# Tuning a minibinder against the toxin CcdB

Our target was the toxin CcdB from Pseudidiomarina. The site on it was made mostly of strands and loops, with a mixture of nonpolar, polar and charged side chains.

The target sequence: MAQFDVYENLDADTREAYPFFIDLQNDLLHDLNTRVVAPLVLKQSFKRAPIQALCPVVRGIRAHDSNEEFVVMTHQLASIPLPANQVPVVSLKDQRYVLLNALDFLITGS

The starting binder, 67 residues long: GVEVLRIEVESQTPEMVRLRVEARKDGRIFDVDLLMPKAALSGDPAEDREFITVAAAWDIGAREANQ

Here is the predicted structure of the unmutated complex.
């Protein structure tokens, strides 16, 4: 597991609307049993992507559709356990600037 | 599933609203604080309630996963 890894959401109550979540926790904290995550919502299916600085759009989640767009719901941070054997679907490390700016906006307003 | 029983606006700024949500899951009652961008609310009560329900379910699920 690493910062910016994306995982499939397996929670039956939320997975239809929130099919993925992203690990936003710093890699220096890898010894903790939990990760700070935010859900991803398919932009096409969720018509209200509010503040771009807070809820940025990302691409490249599913390999067969690199243009499919998801909204990161940064305001819905959660700390959850991630099993060591859970395999991420992709890393969004190449988009880290927009993700870190969204966290900065959430916490500092900058 | 999760059923929203009550939604109250607790506070707001020009950009954000804080909602206090009472919800039921598996016979248990949860009080959930949601911080939401005002731009995320459509003004359609049915659409807004569904959006709020999923947000509450995410929070409840995270709480349960940490037990």
């Amino acid at each position: 597991m690493a910062q910016f890894d994306v995982y499939e959401n397996l929670d039956a109550d939320t997975r239809e609307a929130y099919p993925f979540f992203i690990d936003l926790q710093n890699d220096l904290l890898h010894d903790l049993n939990t990760r700070v995550v935010a859900p991803l919502v398919l932009k096409q299916s969720f018509k209200r992507a509010p503040i771009q600085a807070l809820c940025p759009v990302v691409r490249g989640i599913r390999a067969h559709d690199s243009n499919e767009e998801f909204v990161v719901m940064t305001h819905q941070l959660a700390s959850i356990p991630l099993p060591a054997n859970q395999v991420p679907v992709v890393s969004l490390k190449d988009q880290r600037y927009v993700l870190l700016n969204a966290l900065d906006f959430l916490i500092t307003g900058s | 599933g999760v059923e929203v029983l009550r939604i109250e606006v607790e506070s707001q700024t020009p950009e954000m609203v804080r909602l206090r949500v009472e919800a039921r899951k598996d016979g248990r009652i949860f009080d959930v604080d949601l911080l939401m961008p005002k731009a995320a609310l459509s003004g359609d009560p049915a659409e807004d309630r569904e959006f709020i329900t999923v947000a509450a379910a995410w929070d409840i699920g995270a709480r349960e996963a940490n037990q």

Every structure and binding outcome here came from computation, and nothing was measured. Each round mutated the best binder so far, which I'll call the template.

## Round 1: Leu35Val + Ala55Leu

The binder's Leu35, on strand 3, grazed the target's His75, while Ala55, on its helix, brushed target Tyr18 and Gln76. When Leu35Val + Ala55Leu was modeled, the complex was strongly destabilized. The variant could not be placed reliably, so there were no new contacts to tell us which mutation mattered.

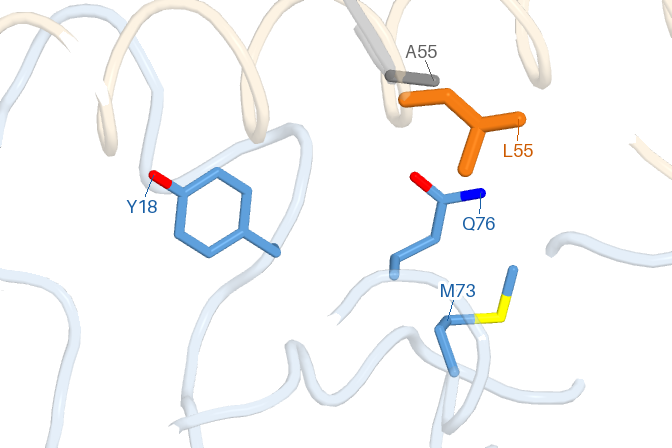
Ala55Leu, with the old side chain in gray, the new one in orange, and target Tyr18, Met73 and Gln76 in blue. Only one of the repeated predictions is pictured each time, with dashes for its possible hydrogen bonds; the text counts only contacts that most of the models share.

## Round 2: Glu15Asp

Let's talk about Glu15Asp, at a binder loop position with no lasting target contact. It left predicted binding about the same, and the template stayed. Aspartate made no consistent contact either, so shortening the side chain probably had little to disturb.

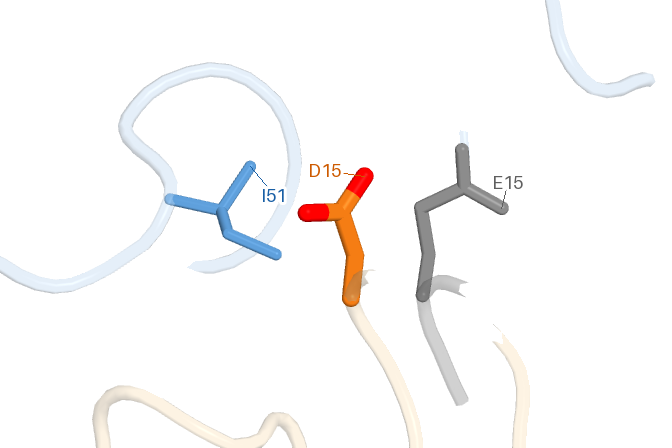
Glu15Asp, shown with target Ile51.

## Round 3: Gly1Trp + Pro37Gln

Gly1, at the binder's tip, skimmed target Asp13, and Pro37, on strand 3, rested against target His75. Binding-wise, the Gly1Trp + Pro37Gln variant was predicted to be severely impaired. No trustworthy bound arrangement emerged, and this round alone could not separate the two mutations.

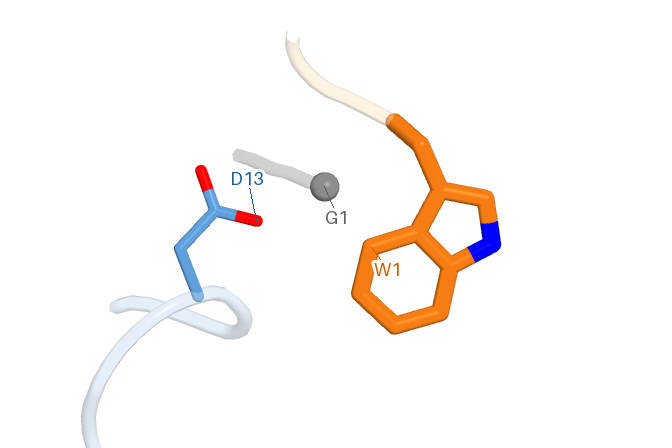
Gly1Trp near target Asp13, with the variant overlaid on the template's pose.

## Round 4: Ala40Asp + Ala55Leu

The binder's loop residue Ala40 made a backbone hydrogen bond to target Arg48, and Ala55 lightly met target Tyr18 and Gln76. With Ala40Asp + Ala55Leu applied, binding was expected to go down sharply. Asp40 hydrogen-bonded to target His75 instead, Leu55 pressed on target Gln76, and binder Trp58 reached target Thr14. Perhaps the new charge sat too near nonpolar surface, or leucine crowded the helix.

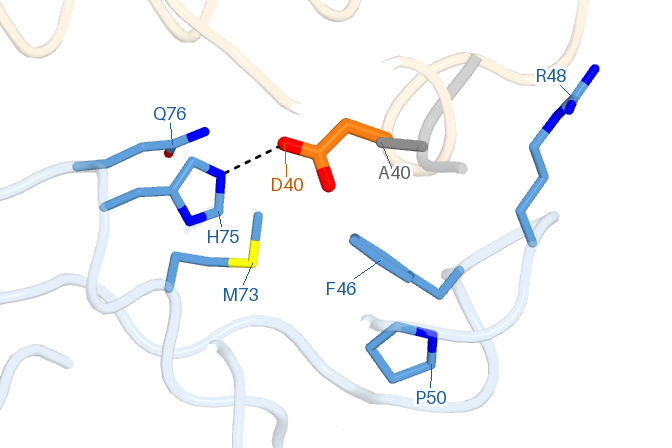
Ala40Asp among target Phe46, Arg48, Pro50, Met73, His75 and Gln76.

## Round 5: Asp48Glu + Ala55Asn

On the binder's helix, Asp48 had no regular partner, while Ala55 lay at the fringe of target Tyr18 and Gln76. Carrying Asp48Glu + Ala55Asn, the binder was predicted to attach far less firmly. Yet Asn55 hydrogen-bonded to both those target residues, and binder Glu15 gained contact with target Ile51. All three variants enlarging Ala55 fared badly, which suggested limited room, although each carried a second mutation.

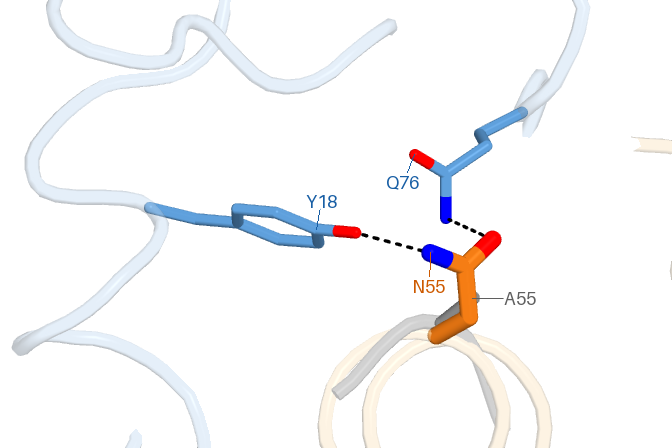
Ala55Asn beside target Tyr18 and Gln76.

## Round 6: Pro37Met

This time the binder's Pro37, which leaned on target His75, was changed alone. Versus the template, Pro37Met was computed to bind far worse. It found no dependable position on the target. Proline's compact, rigid ring may have shaped this stretch in a way that flexible methionine, and perhaps glutamine earlier, could not.

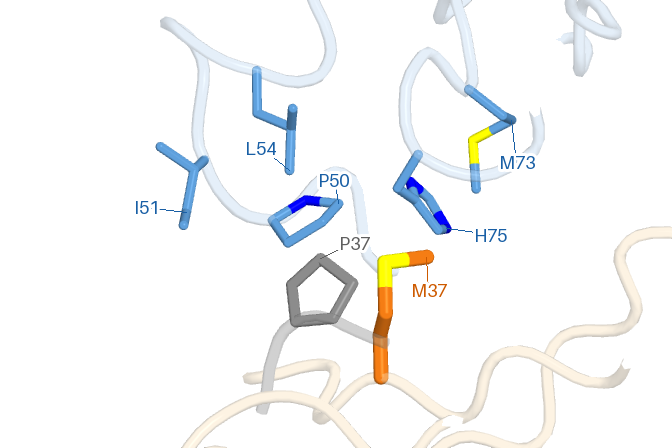
Pro37Met overlaid on the template's pose, with target Pro50, Ile51, Leu54, Met73 and His75.

## Round 7: Ala57Leu

Ala57, on the binder's helix, made glancing contact with target Asp11, Asp13 and Thr14. When Ala57Leu was modeled, the complex was essentially unaffected, so the starting design remained the template. Leucine only brushed target Asp13 and Thr14, and that polar loop probably offered little to a greasy side chain.

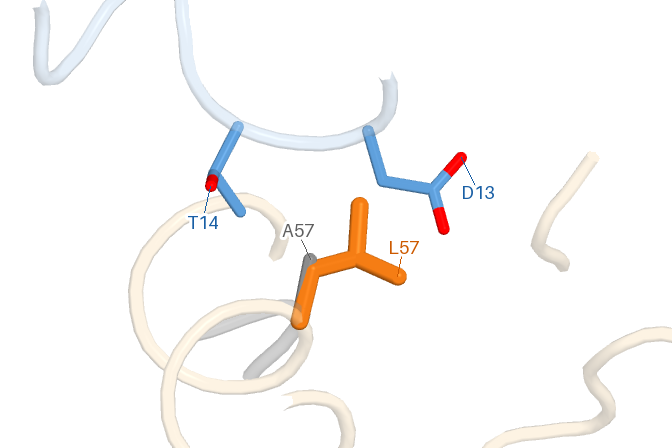
Ala57Leu next to target Asp13 and Thr14.

## Round 8: Glu64Leu

Now let's talk about Glu64Leu, late in the binder's helix, where glutamate had no stable target contact. It helped predicted binding, and this variant became the template. Leucine also stayed off the target, so contacts did not explain the gain. Removing a negative charge or steadying the helix might have contributed.

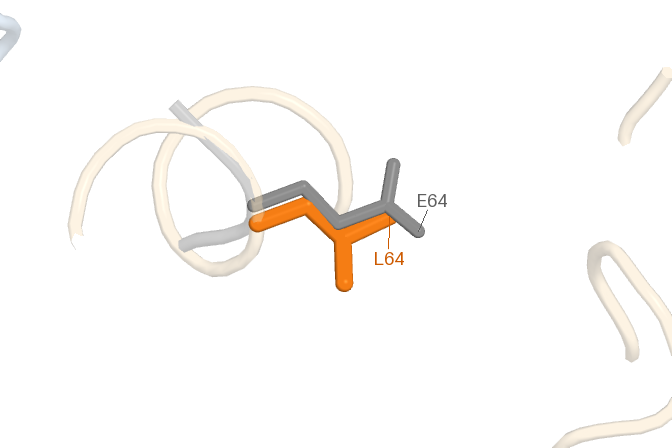
Glu64Leu, with no target residue near enough to draw.

## Round 9: Asp26Gly

Asp26 sat in a binder loop without engaging the target. In predicted binding, the Asp26Gly variant was about unchanged, and it was not kept. Glycine found no partner either. Binder Val2 lost its packing against target Asp13, apparently at little cost.

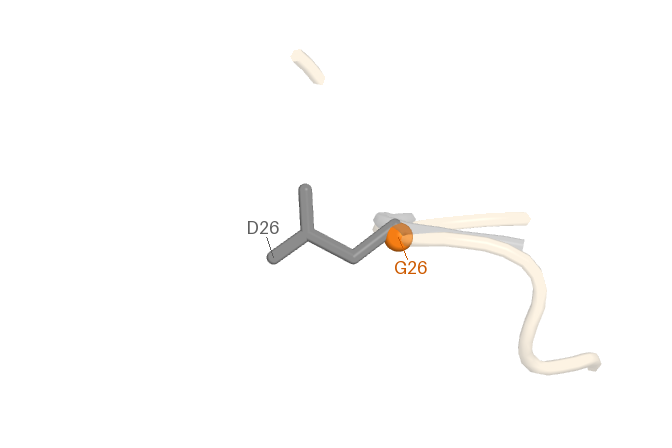
Asp26Gly, with no target residue within drawing range.

## Round 10: Ala65Tyr

Near the end of the binder's helix, Ala65 nestled against target Pro81. Once Ala65Tyr was applied, predicted binding fell steeply. Tyrosine covered both Ile80 and Pro81 of the target, but binder Gly1 and Val2 lost their contacts with target Asp13. The bulky ring may have nudged the binder out of its seat.

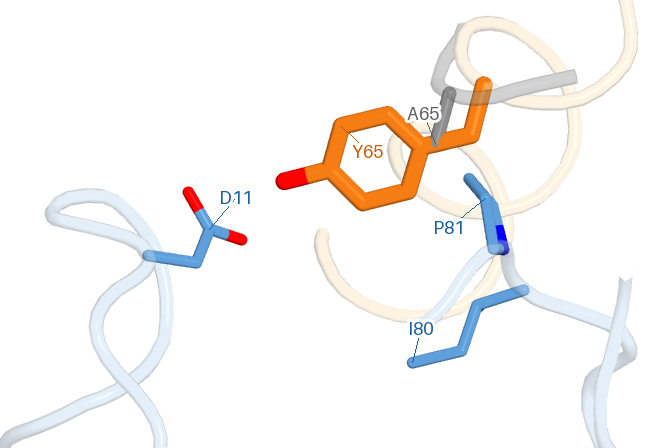
Ala65Tyr with target Asp11, Ile80 and Pro81.

## Round 11: Lys25Asp

Lys25, on the binder's strand 2, formed a salt bridge with target Asp13. Carrying Lys25Asp, the binder was expected to hold on much less firmly. Two negative charges now faced each other, and binder Gly1 and Val2 also let go of that target aspartate. Attraction turned into repulsion was the likely cause.

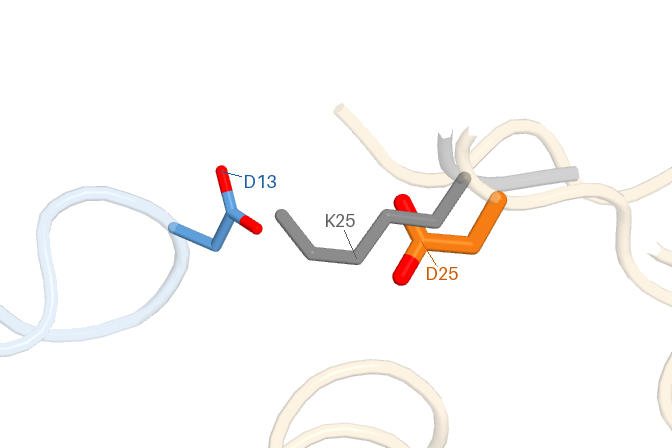
Lys25Asp and target Asp13.

## Round 12: Ala62Pro

Ala62, within the binder's helix, just reached target Ala78, Ser79 and Ile80. Against the template, Ala62Pro was predicted to bind much worse. Proline packed against target Ile80 and binder Trp58 met target Thr14, while binder Gly1 and Val2 came away from target Asp13. Proline lacks the backbone amide hydrogen that helices rely on, so it probably distorted this one.

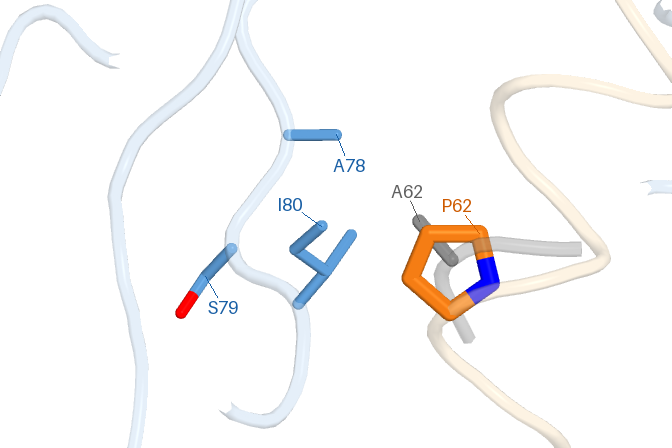
Ala62Pro alongside target Ala78, Ser79 and Ile80.

## Round 13: Trp58His

From the binder's helix, Trp58 lay against target Tyr18, Phe21, Val37, Pro39 and Ala78, and hydrogen-bonded to the backbone of target Gln76. When Trp58His was modeled, the complex was greatly destabilized. No convincing placement remained. The smaller, more polar histidine presumably could not fill that largely nonpolar pocket.

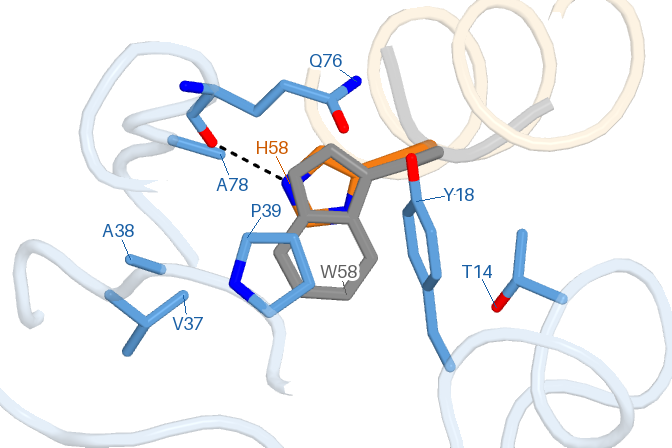
Trp58His amid target residues including Tyr18, Val37, Pro39, Gln76 and Ala78.

## Round 14: Ala39Met + Asn66Tyr

Let's turn to Ala39Met + Asn66Tyr. The binder's loop residue Ala39 grazed target Arg48, Ala49 and Pro50, and its helix residue Asn66 hydrogen-bonded to the backbone of target Ser79. The pair hurt predicted binding. Met39 settled on target Ala49 and Pro50. Tyr66 kept the hydrogen bond, added another to the same serine, and spread over target Thr34, Ser79, Ile80 and Pro81. These richer contacts did not explain the decline.

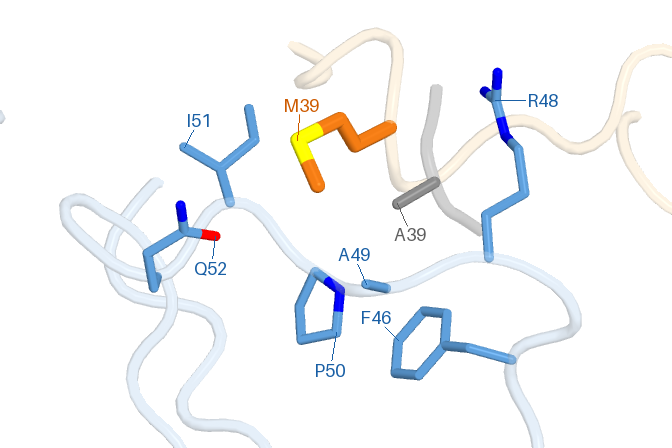
Ala39Met with target Phe46, Arg48, Ala49, Pro50, Ile51 and Gln52.

## Round 15: Gly1Lys + Glu15Phe

In this template, Gly1 made a backbone hydrogen bond to target Asp13, and Glu15 skimmed target Ile51. Binding-wise, the Gly1Lys + Glu15Phe variant was computed to be roughly unchanged, and it was set aside. Lys1 only brushed target Asp13, while Phe15 packed against target Ile51. A loss and a gain may have canceled, or neither mattered much.

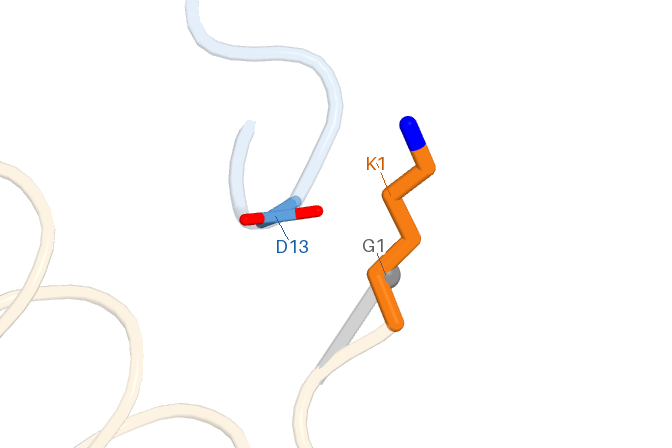
Gly1Lys near target Asp13.

## Round 16: Ala40Tyr + Phe51Leu

The binder's loop residue Ala40 and helix residue Phe51 had both touched the target in the starting design, but neither did so consistently in this template. With Ala40Tyr + Phe51Leu applied, predicted binding went up greatly, and the variant became the template.

Tyr40 packed against target Phe46, Pro50, Ile51, Cys55, Met73 and His75, and hydrogen-bonded to the backbone of target Ile51. Binder Leu51 had no lasting contact. Elsewhere, binder Pro37 gained packing on target Ile51, and binder Lys38 lost a backbone hydrogen bond to target Arg48. Tyrosine plausibly anchored the loop in a mostly nonpolar patch, perhaps with room made by the smaller leucine, but neither mutation was tried alone.

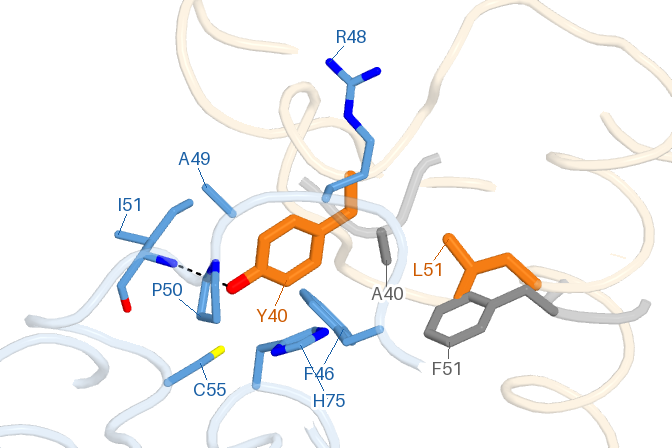
Ala40Tyr + Phe51Leu with target residues including Phe46, Pro50, Ile51, Cys55 and His75.

## Round 17: Thr53Lys

Thr53, on the binder's helix, had no persistent target partner. Carrying Thr53Lys, the binder was predicted to attach about as firmly, and the template stood. Lysine did not engage the target either, which was probably why the added charge mattered so little.

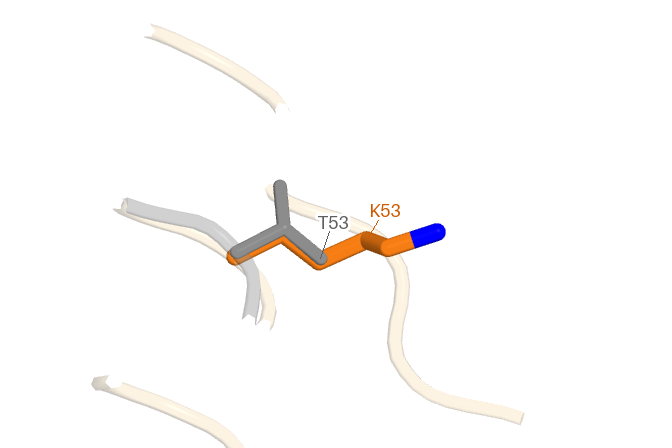
Thr53Lys, with no target residue close enough to show.

## Round 18: Asp26Gly + Asn66Ser

Binder Asp26 still made no regular contact from its loop, while Asn66 hydrogen-bonded to the backbone of target Ser79. Versus the template, Asp26Gly + Asn66Ser was predicted to bind about equally well, and it was not adopted. Ser66 lost the bond and only grazed target Ser79, Ile80 and Pro81. Since Asp26Gly alone had been neutral earlier, that bond seemed dispensable.

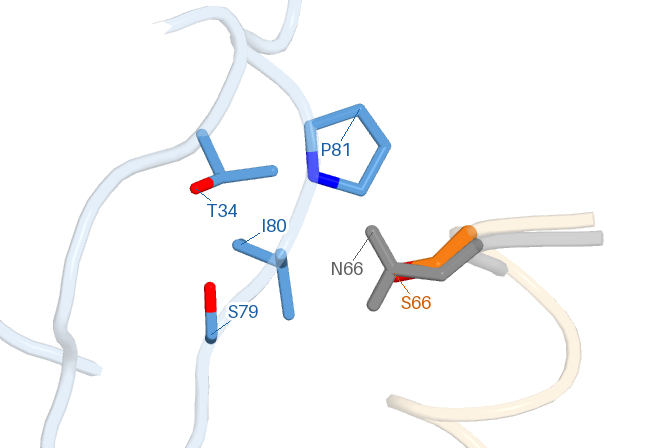
Asn66Ser with target Thr34, Ser79, Ile80 and Pro81.

## What this target wanted from a binder

The best design came from round 16 and carried Ala40Tyr + Phe51Leu + Glu64Leu. It was predicted to bind far better than the start, with a confidently modeled interface.

Its sequence: GVEVLRIEVESQTPEMVRLRVEARKDGRIFDVDLLMPKAYLSGDPAEDRELITVAAAWDIGARLANQ

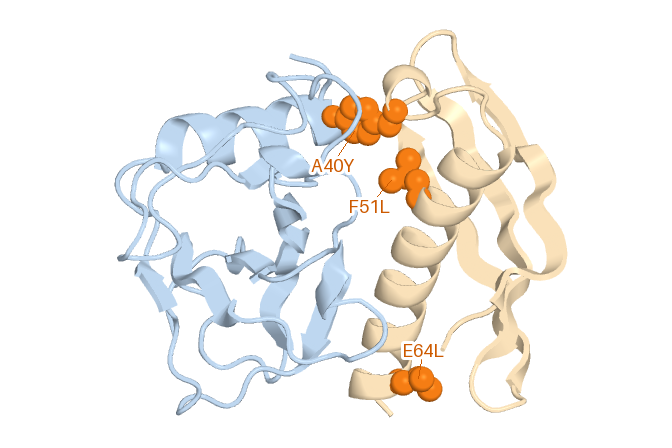
The final complex, with the target pale blue, the binder pale orange, and side chains changed from the start as orange spheres.

So what did the predictions favor? They favored two large aromatic anchors on the binder, each combining nonpolar packing with a hydrogen bond to the target's backbone: Trp58 by target Tyr18, Phe21 and Val37, and Tyr40, accompanied by Leu51, by target Phe46, Ile51 and Met73. Around these, they favored a rigid Pro37 against target His75 and a positive Lys25 facing target Asp13. Binder Val54 on target Ala17 and Tyr18, and binder Glu47 paired with target Lys47, added support but were never varied. Leucine was preferred at binder position 64, despite making no direct contact.

The predictions argued against shrinking the binder's Trp58, replacing Pro37, reversing the charge at 25, or putting proline into the helix at 62. They also favored keeping a small side chain at binder position 65, and probably at 55, where variants with larger residues gained contacts and still fared worse.